Side-chain changes in a minibinder against a response regulatory domain

The target was a response regulatory domain-containing protein from Comamonadaceae, possibly a single domain of it: MALITFLVEDNKTIREHLIPTLEDMTDAHVIGTAETEQAAVHWLQSHDGHWDLAIIDLFLKEGSGLGVLNGCRNRQPHQRVVVLTNYATEEMRAQSFALGADAVFDKSTELDGLLDFCQRN

The starting design was a 77-residue minibinder: HIESREEAIRRHEREKKRDQKEFPELYKERMKELAESIKKFKEVMKKAKNGGRGNPKIRKEAREVLQKIFLLAWFVL

Co-folded model of the target and the binder:
Amino acid sequence: MALITFLVEDNKTIREHLIPTLEDMTDAHVIGTAETEQAAVHWLQSHDGHWDLAIIDLFLKEGSGLGVLNGCRNRQPHQRVVVLTNYATEEMRAQSFALGADAVFDKSTELDGLLDFCQRN
Amino acid sequence: HIESREEAIRRHEREKKRDQKEFPELYKERMKELAESIKKFKEVMKKAKNGGRGNPKIRKEAREVLQKIFLLAWFVL
């Protein structure tokens, strides 16, 4: 059973290589992407109950990934939200968890953790 | 002092532009490494389709090449 996944990432090279990895090596199936805070919040709220996982980059050229986290804090129990970002400092992790993130992963050092998170229980 | 997200973004964009201008050969080498890593990614993903998910060696290769792509993209794109 696939994890219905939404990806918030504005770098095309990252999307092009992350999505196949997730779909070929985990249970995640990416049904959409967003490049801005506004588009991400709109999509996630409009499809409430219909996605299982959101993967959010904190560094967006337009808006903030922290704003996306805040915009989907109130979600159904099966819906999980994780941060995948560069420069995941202790402060950024704390801010992410305070805004309701279920996990935070550094793109350069913690990709294994993301892949494990994207497996069915 | 713990750097804020906004400070980190501004610092990163400044450093990226400075590096490209002041160290053009390093930037060119990073772009070459990115292209090489993308090529290796394609090879690893072919193995993943053939070996199936959960293979620890294929997963390790995929993780390593993808993390390198992410790091290089962070610095040059």
């Amino acid at each position: 059973m696939a994890l219905i996944t939404f990806l918030v990432e504005d770098n095309k090279t990252i999307r092009e290589h992350l999505i196949p990895t997730l779909e070929d090596m985990t249970d995640a199936h990416v049904i959409g992407t967003a490049e801005t805070e506004q588009a991400a919040v709109h999509w996630l709220q409009s499809h409430d109950g219909h996605w299982d996982l959101a993967i959010i980059d904190l560094f967006l050229k337009e808006g903030s990934g922290l704003g996306v986290l805040n915009g989907c804090r109130n979600r159904q129990p099966h819906q999980r939200v994780v941060v995948l970002t560069n420069y995941a400092t202790e402060e950024m992790r704390a801010q992410s968890f305070a805004l309701g993130a279920d996990a935070v992963f550094d793109k350069s050092t913690e990709l294994d953790g993301l892949l494990d998170f994207c497996q069915r229980n | 002092h713990i750097e804020s997200r906004e400070e980190a973004i501004r610092r990163h964009e400044r450093e990226k532009k400075r590096d490209q201008k002041e160290f053009p050969e390093l930037y060119k080498e990073r772009m070459k490494e990115l292209a090489e890593s993308i090529k290796k990614f394609k090879e690893v993903m072919k193995k993943a389709k053939n070996g199936g998910r959960g293979n620890p060696k294929i997963r390790k290769e995929a993780r390593e090449v993808l993390q390198k792509i992410f790091l290089l993209a962070w610095f040059v794109l």

The binder met the site with three helices. Helix 1 lay against the target loops carrying F59, S64 and Y87. Helix 2 ran past target H17, P20 and D24, and the following loop reached target T26 and D27. Helix 3 covered a largely hydrophobic target surface that included I14, L18, M25 and L111, bordered by K107, S108 and D112.

All structures and binding effects described here were computed from modelled interfaces, and none was measured. Each candidate carried one change to the parent, meaning the best design up to that point, and was compared with it. Changes always refer to binder positions.

The change I9R, in helix 1, was predicted to boost binding. Isoleucine had touched only target F59. The longer arginine lay along target F59, L60 and K61, hydrogen-bonded to the F59 backbone and formed a salt bridge with target D10. Its wider reach across the loop probably outweighed the nearby positive charge of K61 and the loss of contacts from binder I2 to target E91 and binder R5 to target S64. This candidate became the parent.

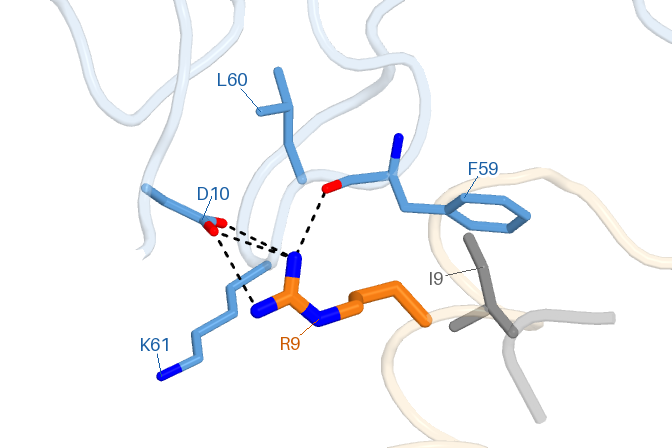
I9R is shown with the old side chain in gray, the new one in orange, and target D10, F59, L60 and K61 in blue. Throughout, dashed lines are the polar contacts of just the one model drawn; the description keeps to bonds found in a majority of the models.

With A62E, in helix 3, the candidate was expected to be a far weaker binder. The small alanine had rested against target M25. Glutamate kept that contact but brought a negative charge close to target D24, so repulsion and the cost of placing a carboxylate against a hydrophobic side chain were likely causes. Farther away, binder R9 lost its salt bridge and backbone hydrogen bond. Alanine was retained.

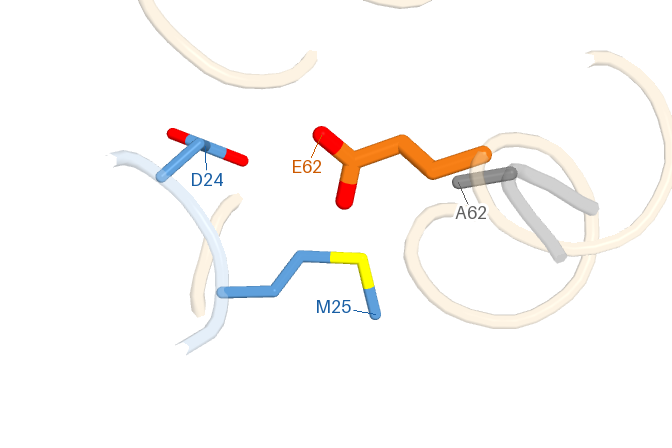
A62E is shown beside target D24 and M25.

R5P, near the start of helix 1, gave a predicted boost in binding. In the parent, arginine had packed against target F59 and L66. Proline held both and added target S64, while binder A8 gained contact with target F59. Proline is often well tolerated in the first turn of a helix, and its compact ring may have let this end sit more snugly on the target loop. The change was carried forward with I9R.

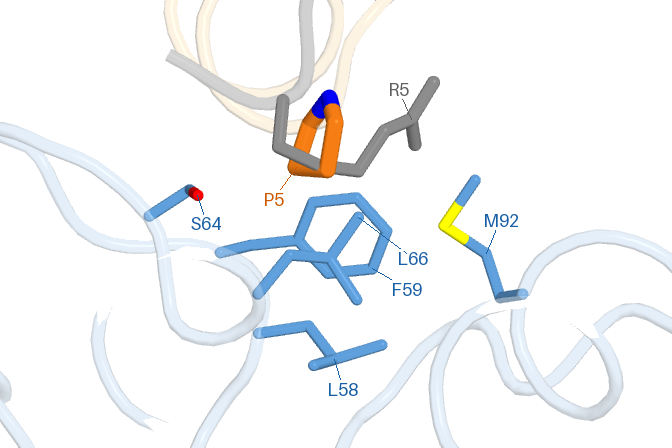
R5P is shown with target L58, F59, S64, L66 and M92.

At the same position, P5W was predicted to diminish binding. Tryptophan still touched target F59 and S64, but exchanged target L66 for L58. Binder E6 lost its contact with target G63, and binder R9 its salt bridge to target D10. These shifts suggested that the bulky indole unsettled helix 1, consistent with proline having also outperformed the long arginine. The parent kept P5.

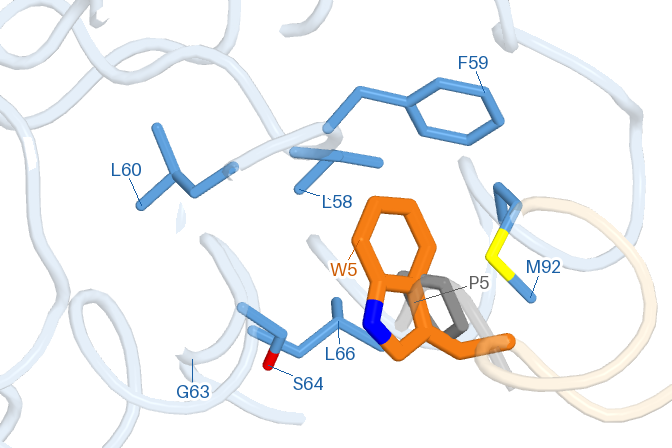
P5W is shown among target L58, F59, L60, G63, S64, L66 and M92.

Shortening a helix 2 side chain with I38V left predicted binding about the same. Isoleucine and valine both lay against target H17. Each is branched and hydrophobic, and the extra carbon of isoleucine apparently added little. The parent stayed as it was.

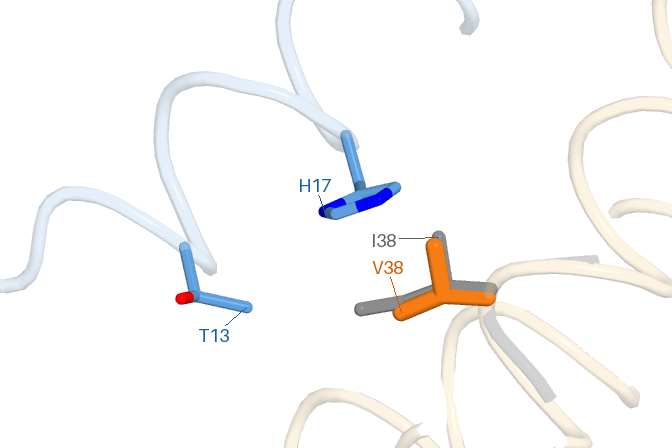
I38V is shown near target T13 and H17.

The F41Y candidate, also altered in helix 2, was expected to bind about as well as the parent. Tyrosine preserved the ring's packing against target H17 and added hydrogen bonds to the side chain of target T21 and the backbones of H17 and T21. Meanwhile, binder I69 lost contact with target H17. New hydrogen bonds must repay the cost of stripping water from polar groups, and these may only have broken even. The change was not kept.

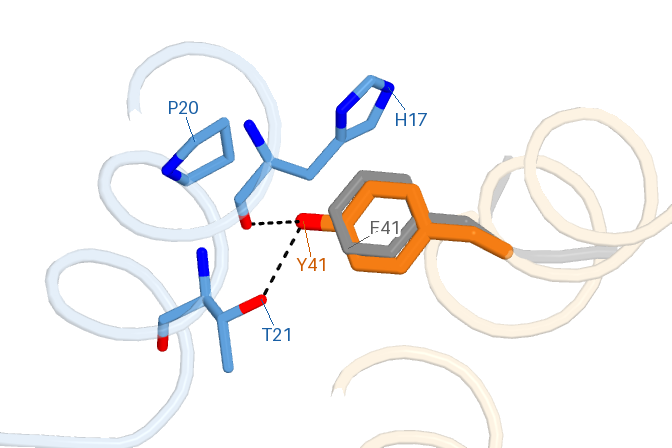
F41Y is shown with target H17, P20 and T21.

Back in helix 1, R9Y made no appreciable difference to predicted binding. Tyrosine lay along target F59, L60 and K61 as arginine had, but lacked the salt bridge to target D10 and the backbone hydrogen bond. It also removed the like charge beside K61, and binder A73 lost contact with target I14. Covering the loop therefore seemed sufficient without the salt bridge, perhaps because attraction and repulsion disappeared together. Arginine remained.

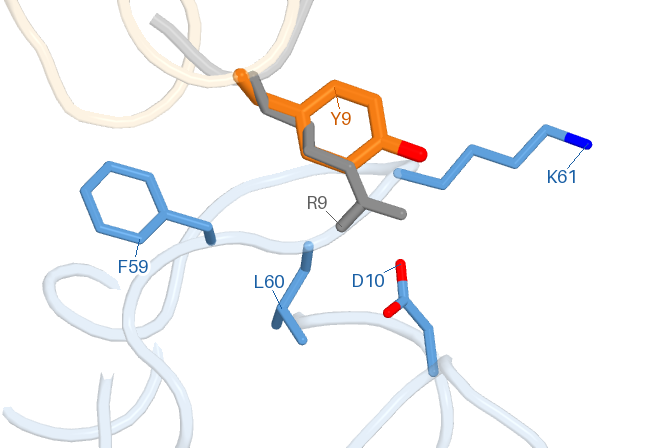
R9Y is shown against target D10, F59, L60 and K61.

L71E, in helix 3, was predicted to be roughly neutral. Leucine had only grazed target S108, and glutamate made no lasting contact with the target. Binder Q67 also ceased to touch target T109. In contrast to position 62, this peripheral position probably let a carboxylate stay in water. The change was set aside.

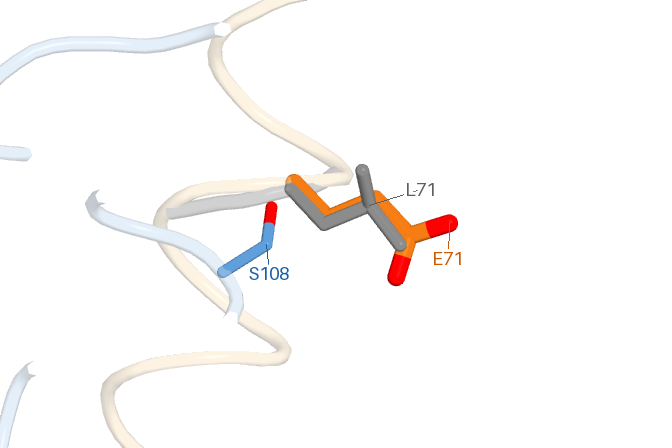
L71E is shown next to target S108.

Enlarging a helix 2 residue with A48I produced what was expected to be a stronger binder. Alanine had scarcely reached target M25, whereas isoleucine packed against both D24 and M25. Binder R59 gained a hydrogen bond to the target M25 backbone and gave up its salt bridges to target D112 and D116, while binder Q67 lost contact with target T109. Filling spare room beside the methionine with a hydrophobic group was the likeliest source of the gain. This candidate became the parent, now carrying R5P, I9R and A48I.

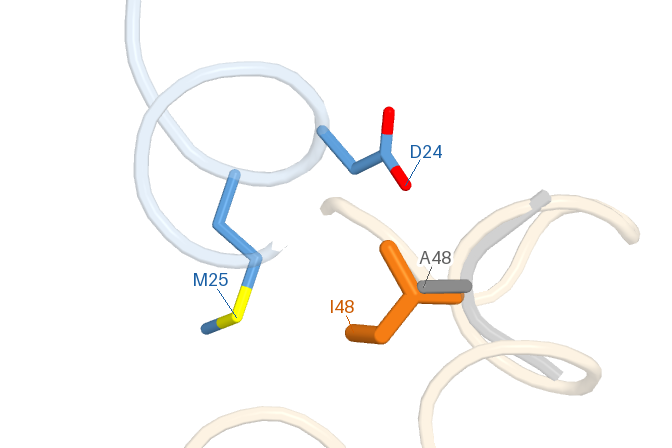
A48I is shown with target D24 and M25.

Next door, K49R had little effect on predicted binding. Lysine had already leaned on target D24 and formed a salt bridge with it, and arginine did the same. Binder R53 gained a hydrogen bond to the target D24 backbone, without evident benefit. Either long, positive side chain seemed to suit this acidic spot, and lysine was retained.

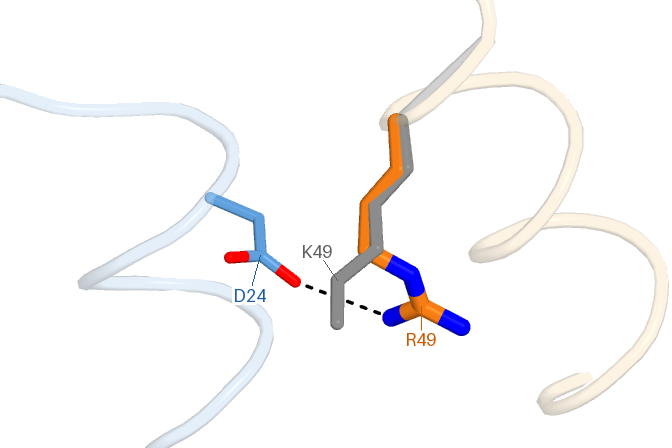
K49R is shown beside target D24.

Predicted binding also held steady with E6F, in helix 1. Glutamate had touched target G63 and S64 while sitting near the like charge of target E37. Phenylalanine removed that charge but touched only G63, and binder P5 lost contact with target S64. Any relief from repulsion may have been offset by the reduced packing, or both effects may have been small. The parent kept E6.

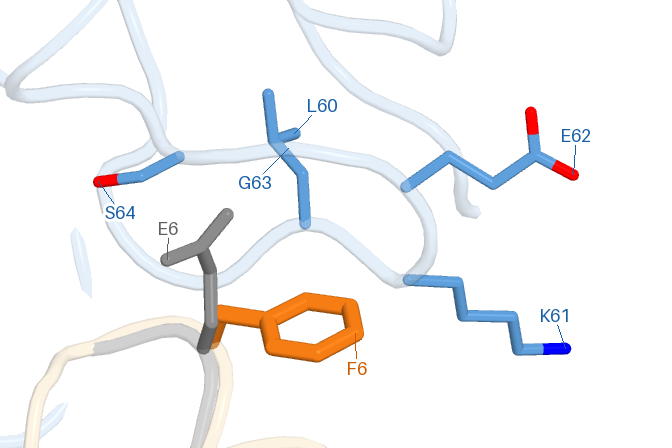
E6F is shown along target L60, K61, E62, G63 and S64.

F70D, in helix 3, was predicted to diminish binding. Phenylalanine had packed against target I14, L18 and K107. Aspartate formed a salt bridge with K107 and a hydrogen bond to target N86, but no longer reached I14 or L18. Among other shifts, binder M45 lost its packing and binder R59 returned to target D112 and D116. The new polar contacts apparently could not replace an aromatic ring over a hydrophobic patch, and the change was dropped.

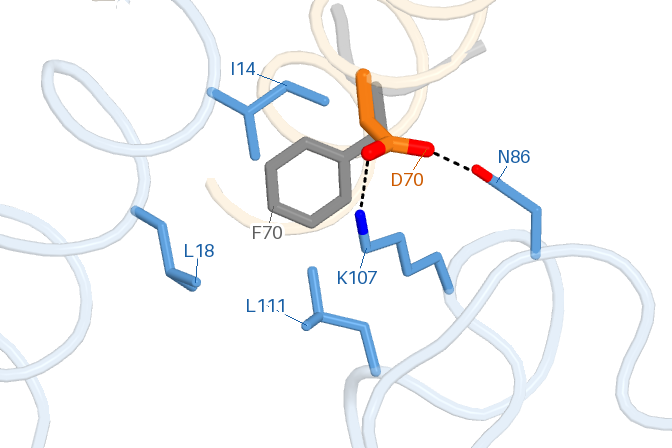
F70D is shown among target I14, L18, N86, K107 and L111.

A weaker binder was also expected from M45N, in helix 2. Methionine had stretched across target D24 and M25, while the shorter, polar asparagine only brushed D24. Binder R53 lost contact with target D24 and binder R63 with target L115, although binder R59 regained its salt bridges. The loss of nonpolar packing probably explained the result, and asparagine's poor fit to helices may have contributed. Methionine stayed.

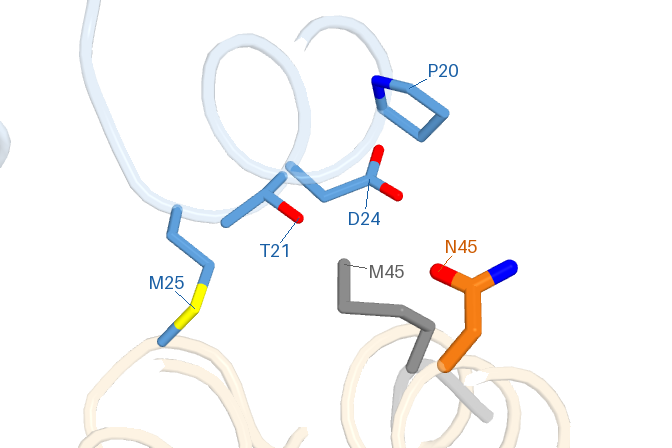
M45N is shown with target P20, T21, D24 and M25.

R9Y was then tried on the parent containing A48I, and predicted binding was again essentially unchanged. Arginine's polar contacts disappeared as before, and this time tyrosine touched target F59 and K61 but not L60. Nearby packing shifted, with binder P5 trading target F59 for M92. What arginine and both tyrosine models shared, and isoleucine lacked, was reach to target K61, which suggested that length mattered more than charge. The parent kept R9.

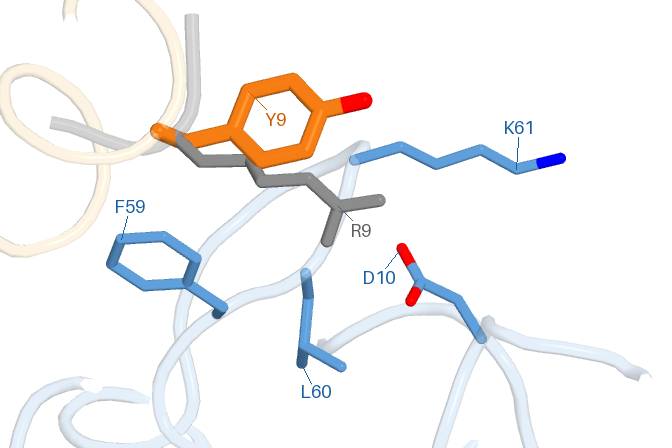
R9Y is shown in the A48I background with target D10, F59, L60 and K61.

Removing a ring from helix 2 with F41S was predicted to diminish binding. Phenylalanine had rested on target H17, which serine could hardly reach. Binder R53 also lost its links to target T26 and D27, while gaining a hydrogen bond to the target D24 backbone. Since tyrosine had been tolerated here, the position appeared to need a large side chain, plausibly an aromatic one, against the histidine. Phenylalanine was retained.

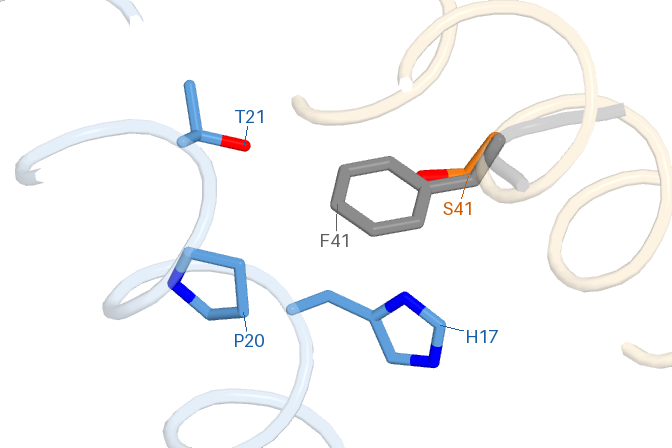
F41S is shown near target H17, P20 and T21.

With E6A, in helix 1, the candidate was expected to be neither a stronger nor a weaker binder. Alanine removed the charge near target E37 and only skimmed target G63 and S64, where glutamate had packed. Binder P5 again lost contact with target S64. Acidic, aromatic and small side chains had all fared alike, so position 6 probably contributed little. The change was not adopted.

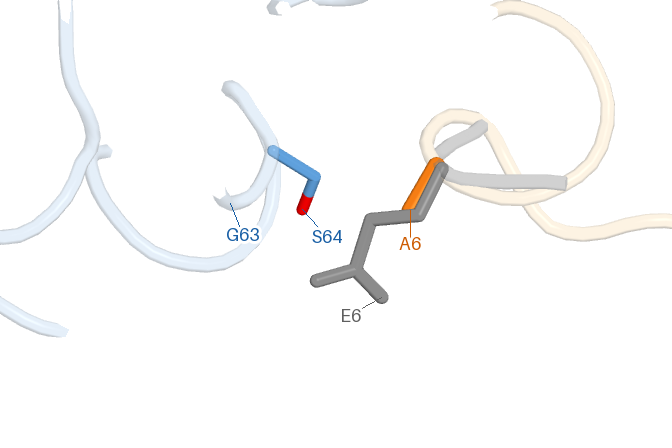
E6A is shown beside target G63 and S64.

The best design overall combined R5P, I9R and A48I. It was expected to be a far stronger binder than the starting design, and its interface was modelled with confidence.

Its sequence was: HIESPEEARRRHEREKKRDQKEFPELYKERMKELAESIKKFKEVMKKIKNGGRGNPKIRKEAREVLQKIFLLAWFVL

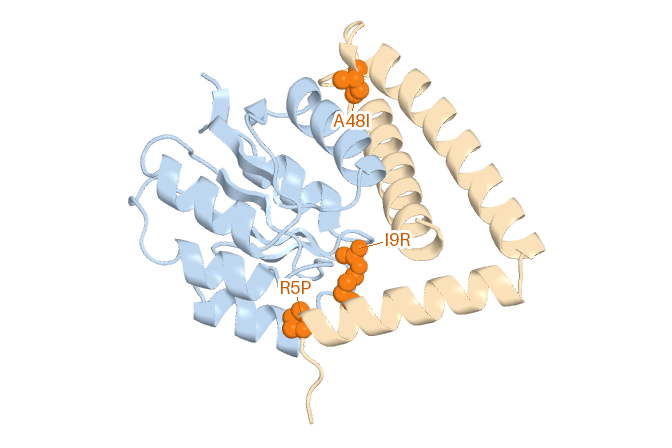
The whole final complex is shown with the target in pale blue, the binder in pale orange, and side chains that differ from the start as orange spheres.

Taken together, the predictions favored well-fitted packing in three regions of the target. At the loop around target F59, they preferred a compact proline at binder position 5 and a long side chain, arginine or tyrosine, at position 9. Around target I14, H17 and L18, they favored aromatic rings at binder positions 41 and 70. Binder L66, Q67 and W74 also made extensive contacts along helix 3, but were never varied. Around target D24 and M25, the preference was for substantial hydrophobic side chains at binder positions 45 and 48 and a small alanine at 62, with lysine and arginine serving equally at 49.

Binder positions 6, 38 and 71 tolerated the substitutions tried, and extra hydrogen bonds or salt bridges did not reliably improve predicted binding. The predictions argued against a bulky residue at position 5, against short polar residues at 41, 45 and 70, and most strongly against glutamate at 62, beside the target's acidic D24.